Side-chain choices in a minibinder for a biotin carboxyl carrier protein

The target is the biotin carboxyl carrier protein of Micromonospora acetyl-CoA carboxylase: MVEVEWPEGTPGVAATVPAVPLVEADAGLHYVCAPMVATLYLAPSPGADPFVSEGDHVVPGQQVAILEAMKMMIPVEADRAGEVVKVLVPNATPVEYGERLIALAVSEG

The starting design is a 74-residue minibinder: SKKRARKRRRLREAREDFADFLDLFALNLKLMRKRAEKGRADPELEREFLRNFGKMFKAIMKELIEAMRELAAQ

Structure prediction before any mutation:
Amino acid sequence: MVEVEWPEGTPGVAATVPAVPLVEADAGLHYVCAPMVATLYLAPSPGADPFVSEGDHVVPGQQVAILEAMKMMIPVEADRAGEVVKVLVPNATPVEYGERLIALAVSEG
Amino acid sequence: SKKRARKRRRLREAREDFADFLDLFALNLKLMRKRAEKGRADPELEREFLRNFGKMFKAIMKELIEAMRELAAQ
Repeated sequence: MVEVEWPEGTPGVAATVPAVPLVEADAGLHYVCAPMVATLYLAPSPGADPFVSEGDHVVPGQQVAILEAMKMMIPVEADRAGEVVKVLVPNATPVEYGERLIALAVSEG
Repeated sequence: SKKRARKRRRLREAREDFADFLDLFALNLKLMRKRAEKGRADPELEREFLRNFGKMFKAIMKELIEAMRELAAQ
């Protein structure tokens, strides 16, 4: 009777774990959303540094973008403290009401 | 005269801006309704929209009124 009883699990189970895609950004993230149809600008003027970049920390009330409609500029402000995980919409891009603009990882105090 | 023509152009442009404003308002209301129909109404976002839209309305009406007054004045 030959039963091989190796107490360890299968050696070399360096399993290729399916990576949870980071593109599933909904888990635990907060989104700054467009409050109206407009064109989004990520910097205060052409050629200027952007208001924020991925990895930046923001606080409530901090301006993160501009929306332009009818030649009027409307500041977009962070409504939560946190880290900018991703800027979801490119500069100079039309956006719709409710469109997600910036993903924030809310700060853990 | 050239001054009067400029005043008429100012008024025409102000009227066009007001019409464009109404179109933008209607578009946003349609999108807000679609979101609510899907159970995704967002009262804070709606409040922010109304606040911004109110500022736009005030600016557009001010220009329209001023353009009308300027043309009516000699």

The site is largely hydrophobic. The binder's first helix lies against target Met36, Val37, Met70 and Tyr97, and its second also covers target Pro35, Met72 and Ile74. Every structure here, and every gain, loss or absence of change in binding, is computed rather than measured. Mutations are always in the binder, and each design is compared with its parent, the best design so far.

Q: What do Asp42→Thr, Glu48→Asp and Asn52→Arg do to the starting design?

A: They are predicted to weaken binding. Arg52 keeps the asparagine's contact with target Ile74, adds Pro35 and hydrogen-bonds to the Pro75 backbone, while the other two positions keep their partners. These contacts do not explain the loss.

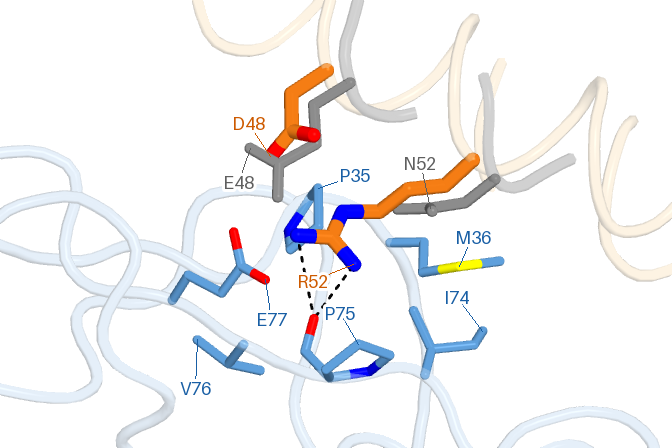
Asn52→Arg and Glu48→Asp near target Pro35, Ile74 and Pro75, with old side chains gray, new ones orange and target residues blue. Each close-up shows one of several predicted models, with close polar atoms joined by dashes; a bond that most other predictions lack is treated as absent in the text.

Q: What if Glu48→Asp comes with Phe49→Leu and Asn52→His?

A: Predicted binding is about the same. Asp48 mostly withdraws from target Pro35, and Leu49 trades that proline for target Tyr97. His52 touches both target Pro35 and Ile74, perhaps compensating. The parent stays.

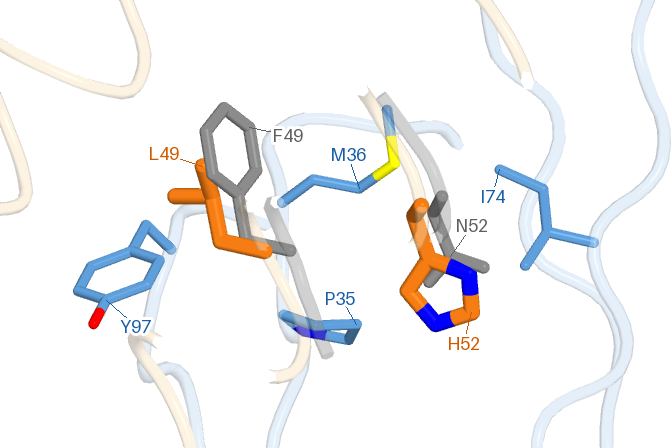
Asn52→His and Phe49→Leu beside target Pro35, Ile74 and Tyr97.

Q: How do Asp17→Ile, Leu24→Ile and Leu27→Tyr fare?

A: This design is predicted to weaken binding greatly. Tyr27 gains a hydrogen bond to target Glu96, and position 17 still only grazes target Met70. However, Ile24 loses target Val37, and binder Asn52 loses target Ile74. Isoleucine branches nearer the backbone than leucine and may fit this spot poorly.

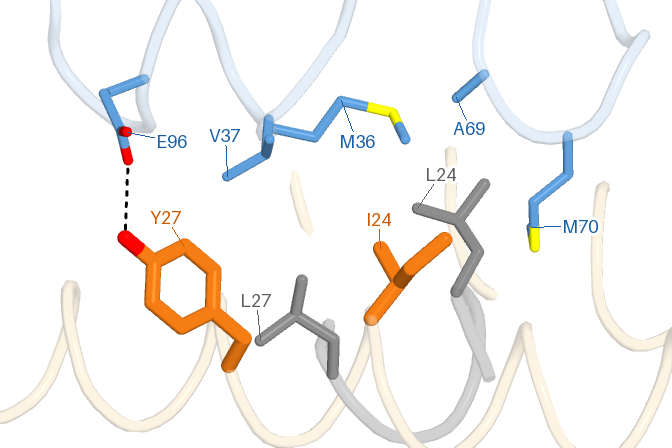
Leu24→Ile and Leu27→Tyr with target Val37, Met70 and Glu96.

Q: What about Glu48→Asp with Ile60→Tyr?

A: The pair is predicted to weaken binding. Asp48 still meets target Pro35, and Tyr60 stays against target Met70 and Met72 while adding a hydrogen bond to the Met70 backbone. The larger ring may be hard to accommodate, but the contacts show no clear cause.

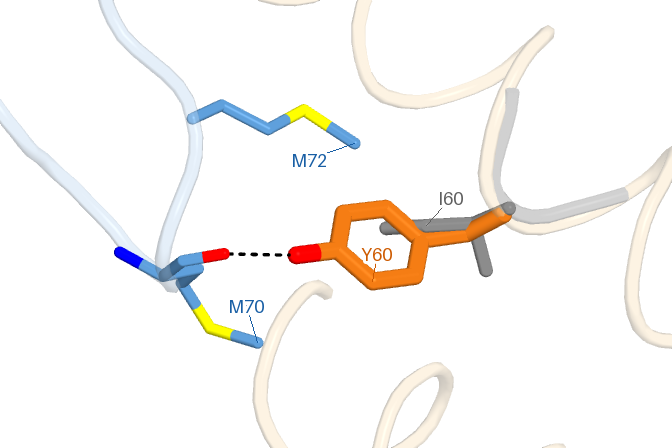
Ile60→Tyr at target Met70 and Met72, with the old binder laid onto the new pose.

Q: What follows from Leu24→Val, Met32→Tyr and Glu48→Leu?

A: Binding is predicted to weaken sharply. Positions 32 and 48 keep their partners, and binder Asp17 gains a salt bridge to target Lys71. Val24, like Ile24 before it, holds target Met70 but loses Val37, which suggests that reaching both matters.

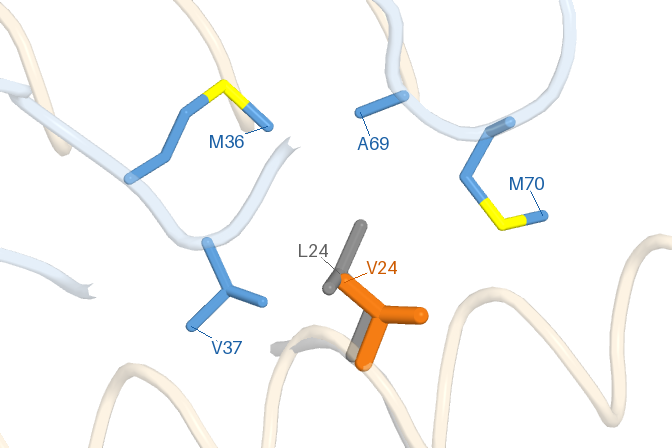
Leu24→Val facing target Val37 and Met70.

Q: How does the parent respond to Lys2→Ala and Glu48→Gln?

A: Little changes in predicted binding, and neither mutation is kept. Position 2 has no lasting contact with the target either way. Gln48 rests on target Pro35 as glutamate does, so the negative charge seems dispensable.

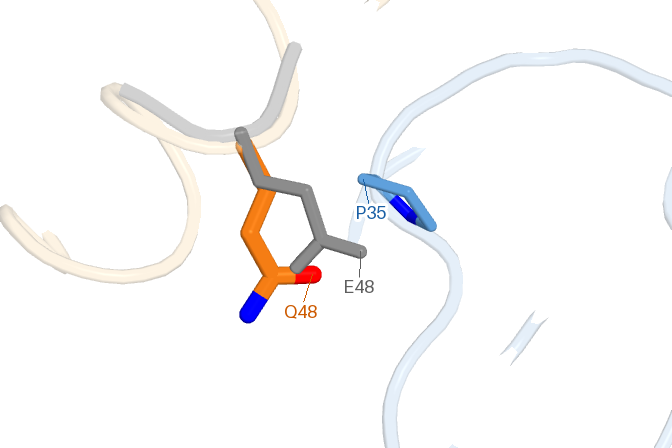
Glu48→Gln beside target Pro35.

Q: What comes of Leu24→Met with Arg35→Lys?

A: Together they are predicted to weaken binding. Met24 retains target Val37 and Met70 and adds Ala69, while Lys35 stays on target Tyr97. Methionine's flexibility may carry a cost, or lysine may cover the ring less well than arginine's flat guanidinium group. This design cannot separate the two.

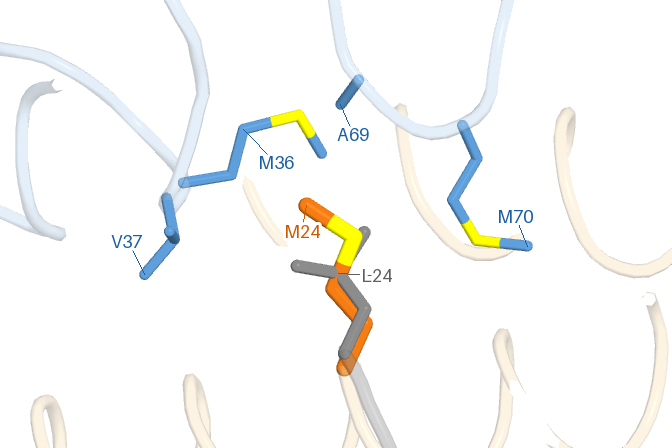
Leu24→Met among target Val37, Ala69 and Met70.

Q: And Leu27→Ile, Leu45→Ile and Phe49→Val?

A: They are predicted to weaken binding severely. The binder can no longer be placed reliably, so its new contacts are unknown. In the parent, Leu27 meets target Val37, Leu45 spans target Cys33, Pro35 and Tyr97, and Phe49 shares that proline. Three β-branched replacements could disturb both this packing and the helices.

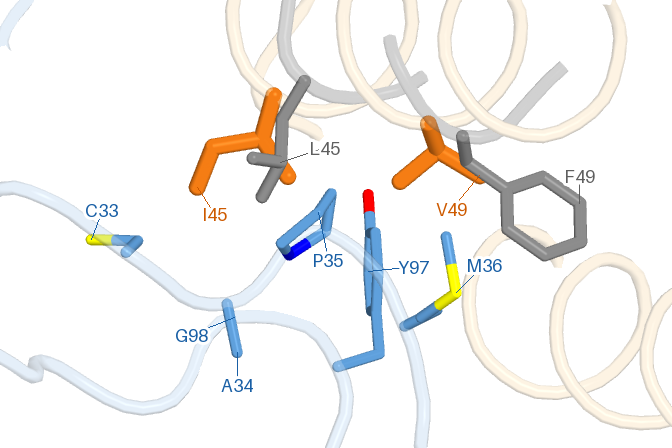
Leu45→Ile and Phe49→Val with target Cys33, Pro35 and Tyr97.

Q: Where do Asn52→Val and Met56→Leu lead?

A: Predicted binding stays roughly level, and the parent remains. Val52 adds target Pro35 and Met36 to its Ile74 contact, while Leu56 exchanges target Met70 for Ile74. This hydrophobic patch appears to accept more than one packing arrangement.

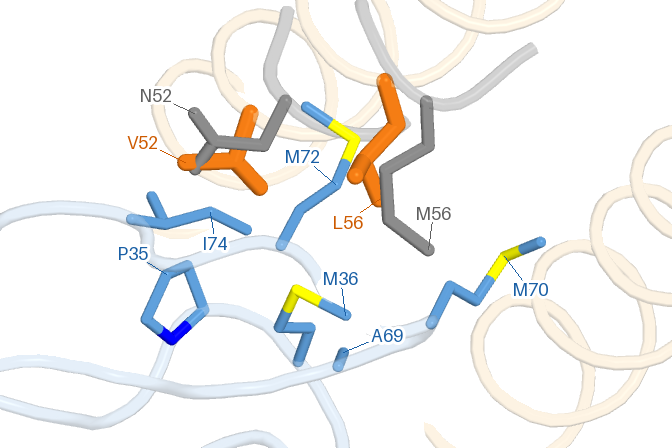
Met56→Leu and Asn52→Val near target Pro35, Met36, Met70 and Ile74.

Q: What happens with Leu24→Tyr and Met32→Ile?

A: The pair is predicted to strengthen binding, and this design becomes the parent. Tyr24 keeps target Val37 and Met70, adds Ala69 and hydrogen-bonds to the Val37 backbone. Ile32 stays on target Tyr97, and binder Asn52 picks up target Met36. Since Met24 reaches the same three residues as Tyr24, the rigid ring and its hydroxyl are a plausible advantage, though Ile32 may contribute.

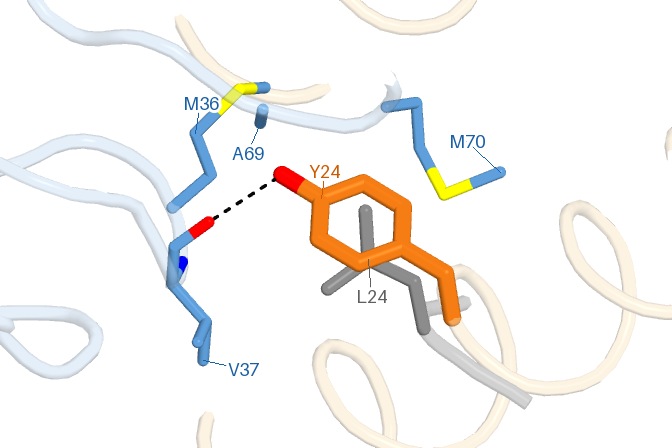
Leu24→Tyr among target Val37, Ala69 and Met70.

Q: On this parent, what do Glu46→Val and Phe49→Ile do?

A: They are predicted to weaken binding greatly. Position 46 still only skims target Tyr97. Position 49 extends from target Met36 to Pro35 and Tyr97 as well, yet binder Phe21 loses target Met70. Valine and isoleucine at 49 both accompany large losses and leucine does not, so β-branching may be unwelcome there.

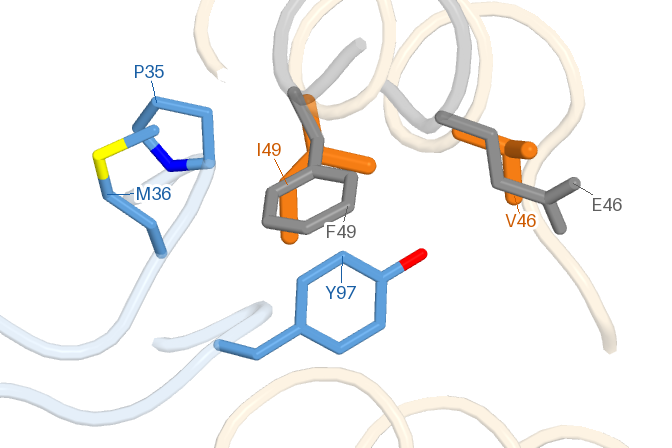
Phe49→Ile and Glu46→Val beside target Pro35, Met36 and Tyr97.

Q: How about Tyr24→Lys, Leu27→Phe and Glu48→Ile?

A: Much weaker binding is predicted. Phe27 and Ile48 keep the existing partners, but Lys24 holds only target Met70, giving up Val37, Ala69 and the backbone hydrogen bond. Losing the tyrosine is the likeliest cause, as a charged chain is a poor match for this nonpolar patch.

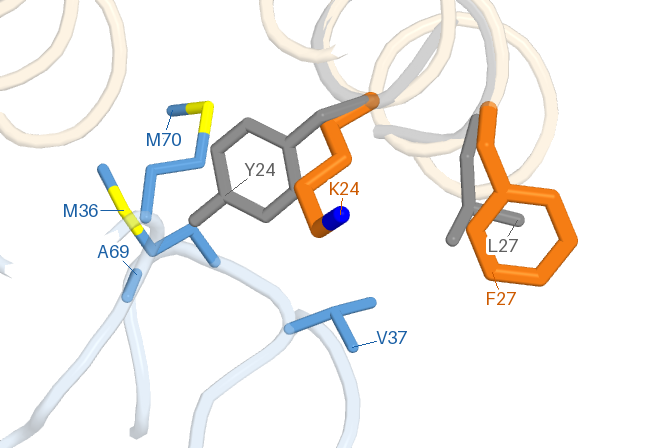
Tyr24→Lys and Leu27→Phe with target Val37, Ala69 and Met70.

Q: What is the effect of Glu46→Phe, Phe53→Met and Met56→Ile?

A: Binding is predicted to strengthen, and all three pass into the new parent. Position 46 goes from grazing target Tyr97 to making a backbone hydrogen bond with it. Met53 settles against target Met36, which the phenylalanine hardly reaches. Ile56 keeps target Met70 and Met72 and swaps Met36 and Ala69 for Ile74.

Elsewhere, binder Arg35 gains target Gly98, and binder Glu44 no longer sits near the like-charged target Asp79, though binder Phe21 and Leu31 lose their hold on target Met70 and Tyr97, respectively. Better fit and less repulsion may both help, and no single mutation can take the credit.

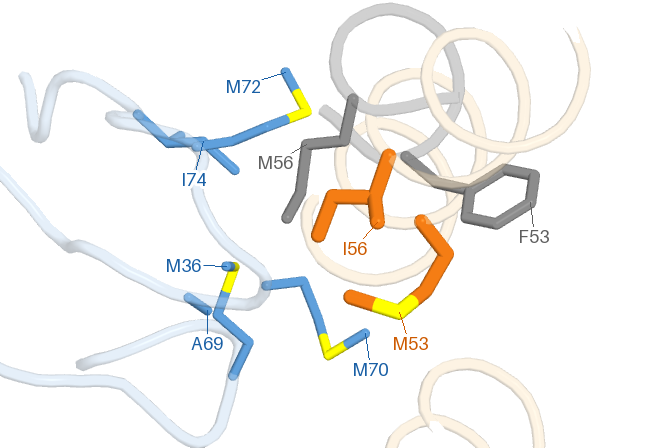
Met56→Ile and Phe53→Met near target Met36, Met70, Met72 and Ile74.

Q: What do Asp20→Gly and Arg40→Glu bring?

A: They leave predicted binding essentially unchanged and are not kept. Position 20 only brushes target Met70 before and after, and loop position 40 has no stable partner on the target. Binder Arg35 gains a hydrogen bond to the target Tyr97 backbone without evident net benefit.

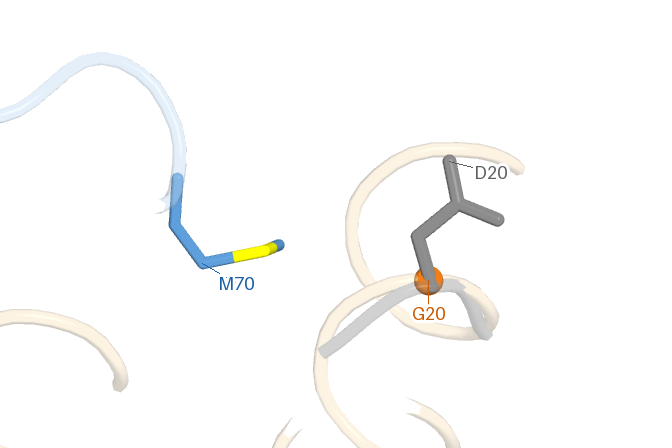
Asp20→Gly near target Met70.

Q: How do Leu31→Met and Glu48→Arg compare with the parent?

A: The predicted effect is about neutral, so the parent stands. Met31 adds target Val37 and Tyr97 to its Glu96 contact, and Arg48 leaves target Pro35 for a salt bridge with Asp79. Binder Asn28 loses target Met36, so gains and losses may cancel.

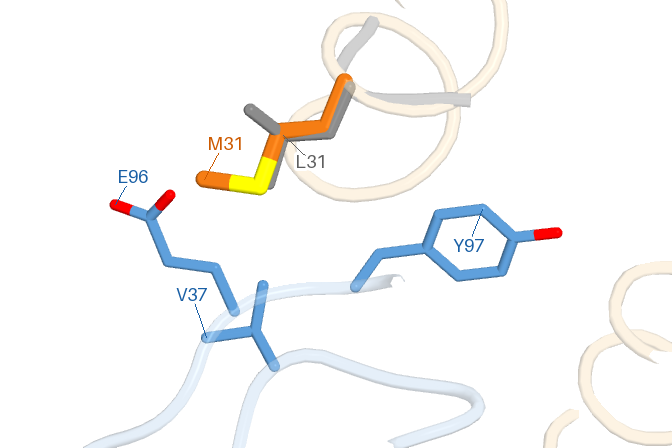
Leu31→Met with target Val37, Glu96 and Tyr97.

Q: What results from Phe21→Leu, Arg35→Glu and Asn52→Leu?

A: Predicted binding holds about steady, and the mutations are dropped. Leu21 sits more firmly on target Met70 and Leu52 adds target Pro35, while Glu35 keeps target Tyr97 but loses Gly98. Binder Phe49 and Ile56 gain target Met36, whereas Tyr24 loses target Ala69 and Ile56 loses target Ile74. The packing seems merely redistributed.

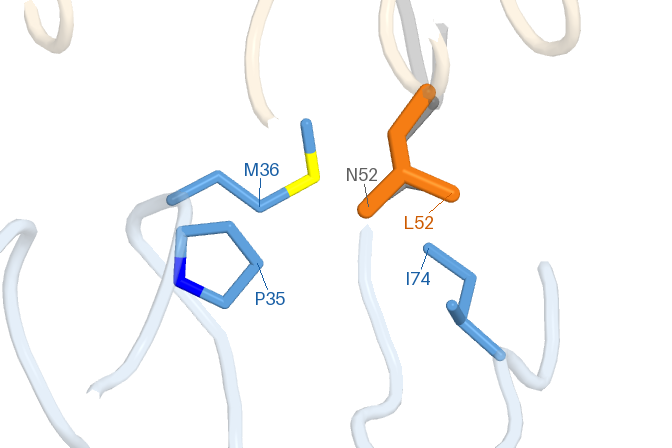
Asn52→Leu beside target Pro35, Met36 and Ile74.

The best design carries Leu24→Tyr, Met32→Ile, Glu46→Phe, Phe53→Met and Met56→Ile. It has a confidently modelled interface and is predicted to bind far more strongly than the starting design.

Its sequence is: SKKRARKRRRLREAREDFADFLDYFALNLKLIRKRAEKGRADPELFREFLRNMGKIFKAIMKELIEAMRELAAQ

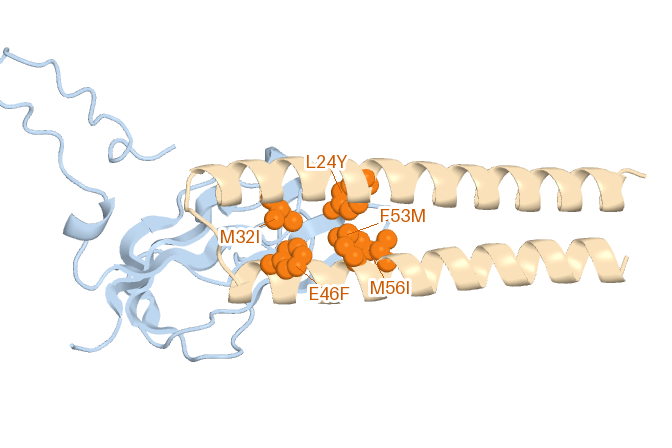
The final complex, with the target pale blue, the binder pale orange and side chains that differ from the start as orange spheres.

The predictions favor a hydrophobic face anchored by hydrogen bonds to the backbone of target Val37. On the binder's first helix, Tyr24 and Asn28 supply those bonds, Leu27 adds nonpolar packing, and Ile32 and Arg35 cover target Tyr97, with Asp17 pairing with target Lys71. On the second, Leu45 spans target Cys33, Pro35 and Tyr97, and the nonpolar Phe46, Met53 and Ile56 are favored as a set, the latter two lying against the target's methionines. Binder position 48 tolerates several polar side chains, and 52 accepts histidine, valine or leucine.

The predictions argue most against side chains at binder position 24 that lose target Val37 and against β-branching at 49, and more tentatively against Met24, Arg52 and Tyr60, although each appears only alongside other mutations. An added hydrogen bond or salt bridge does not guarantee stronger predicted binding, so it is best judged together with the packing around it.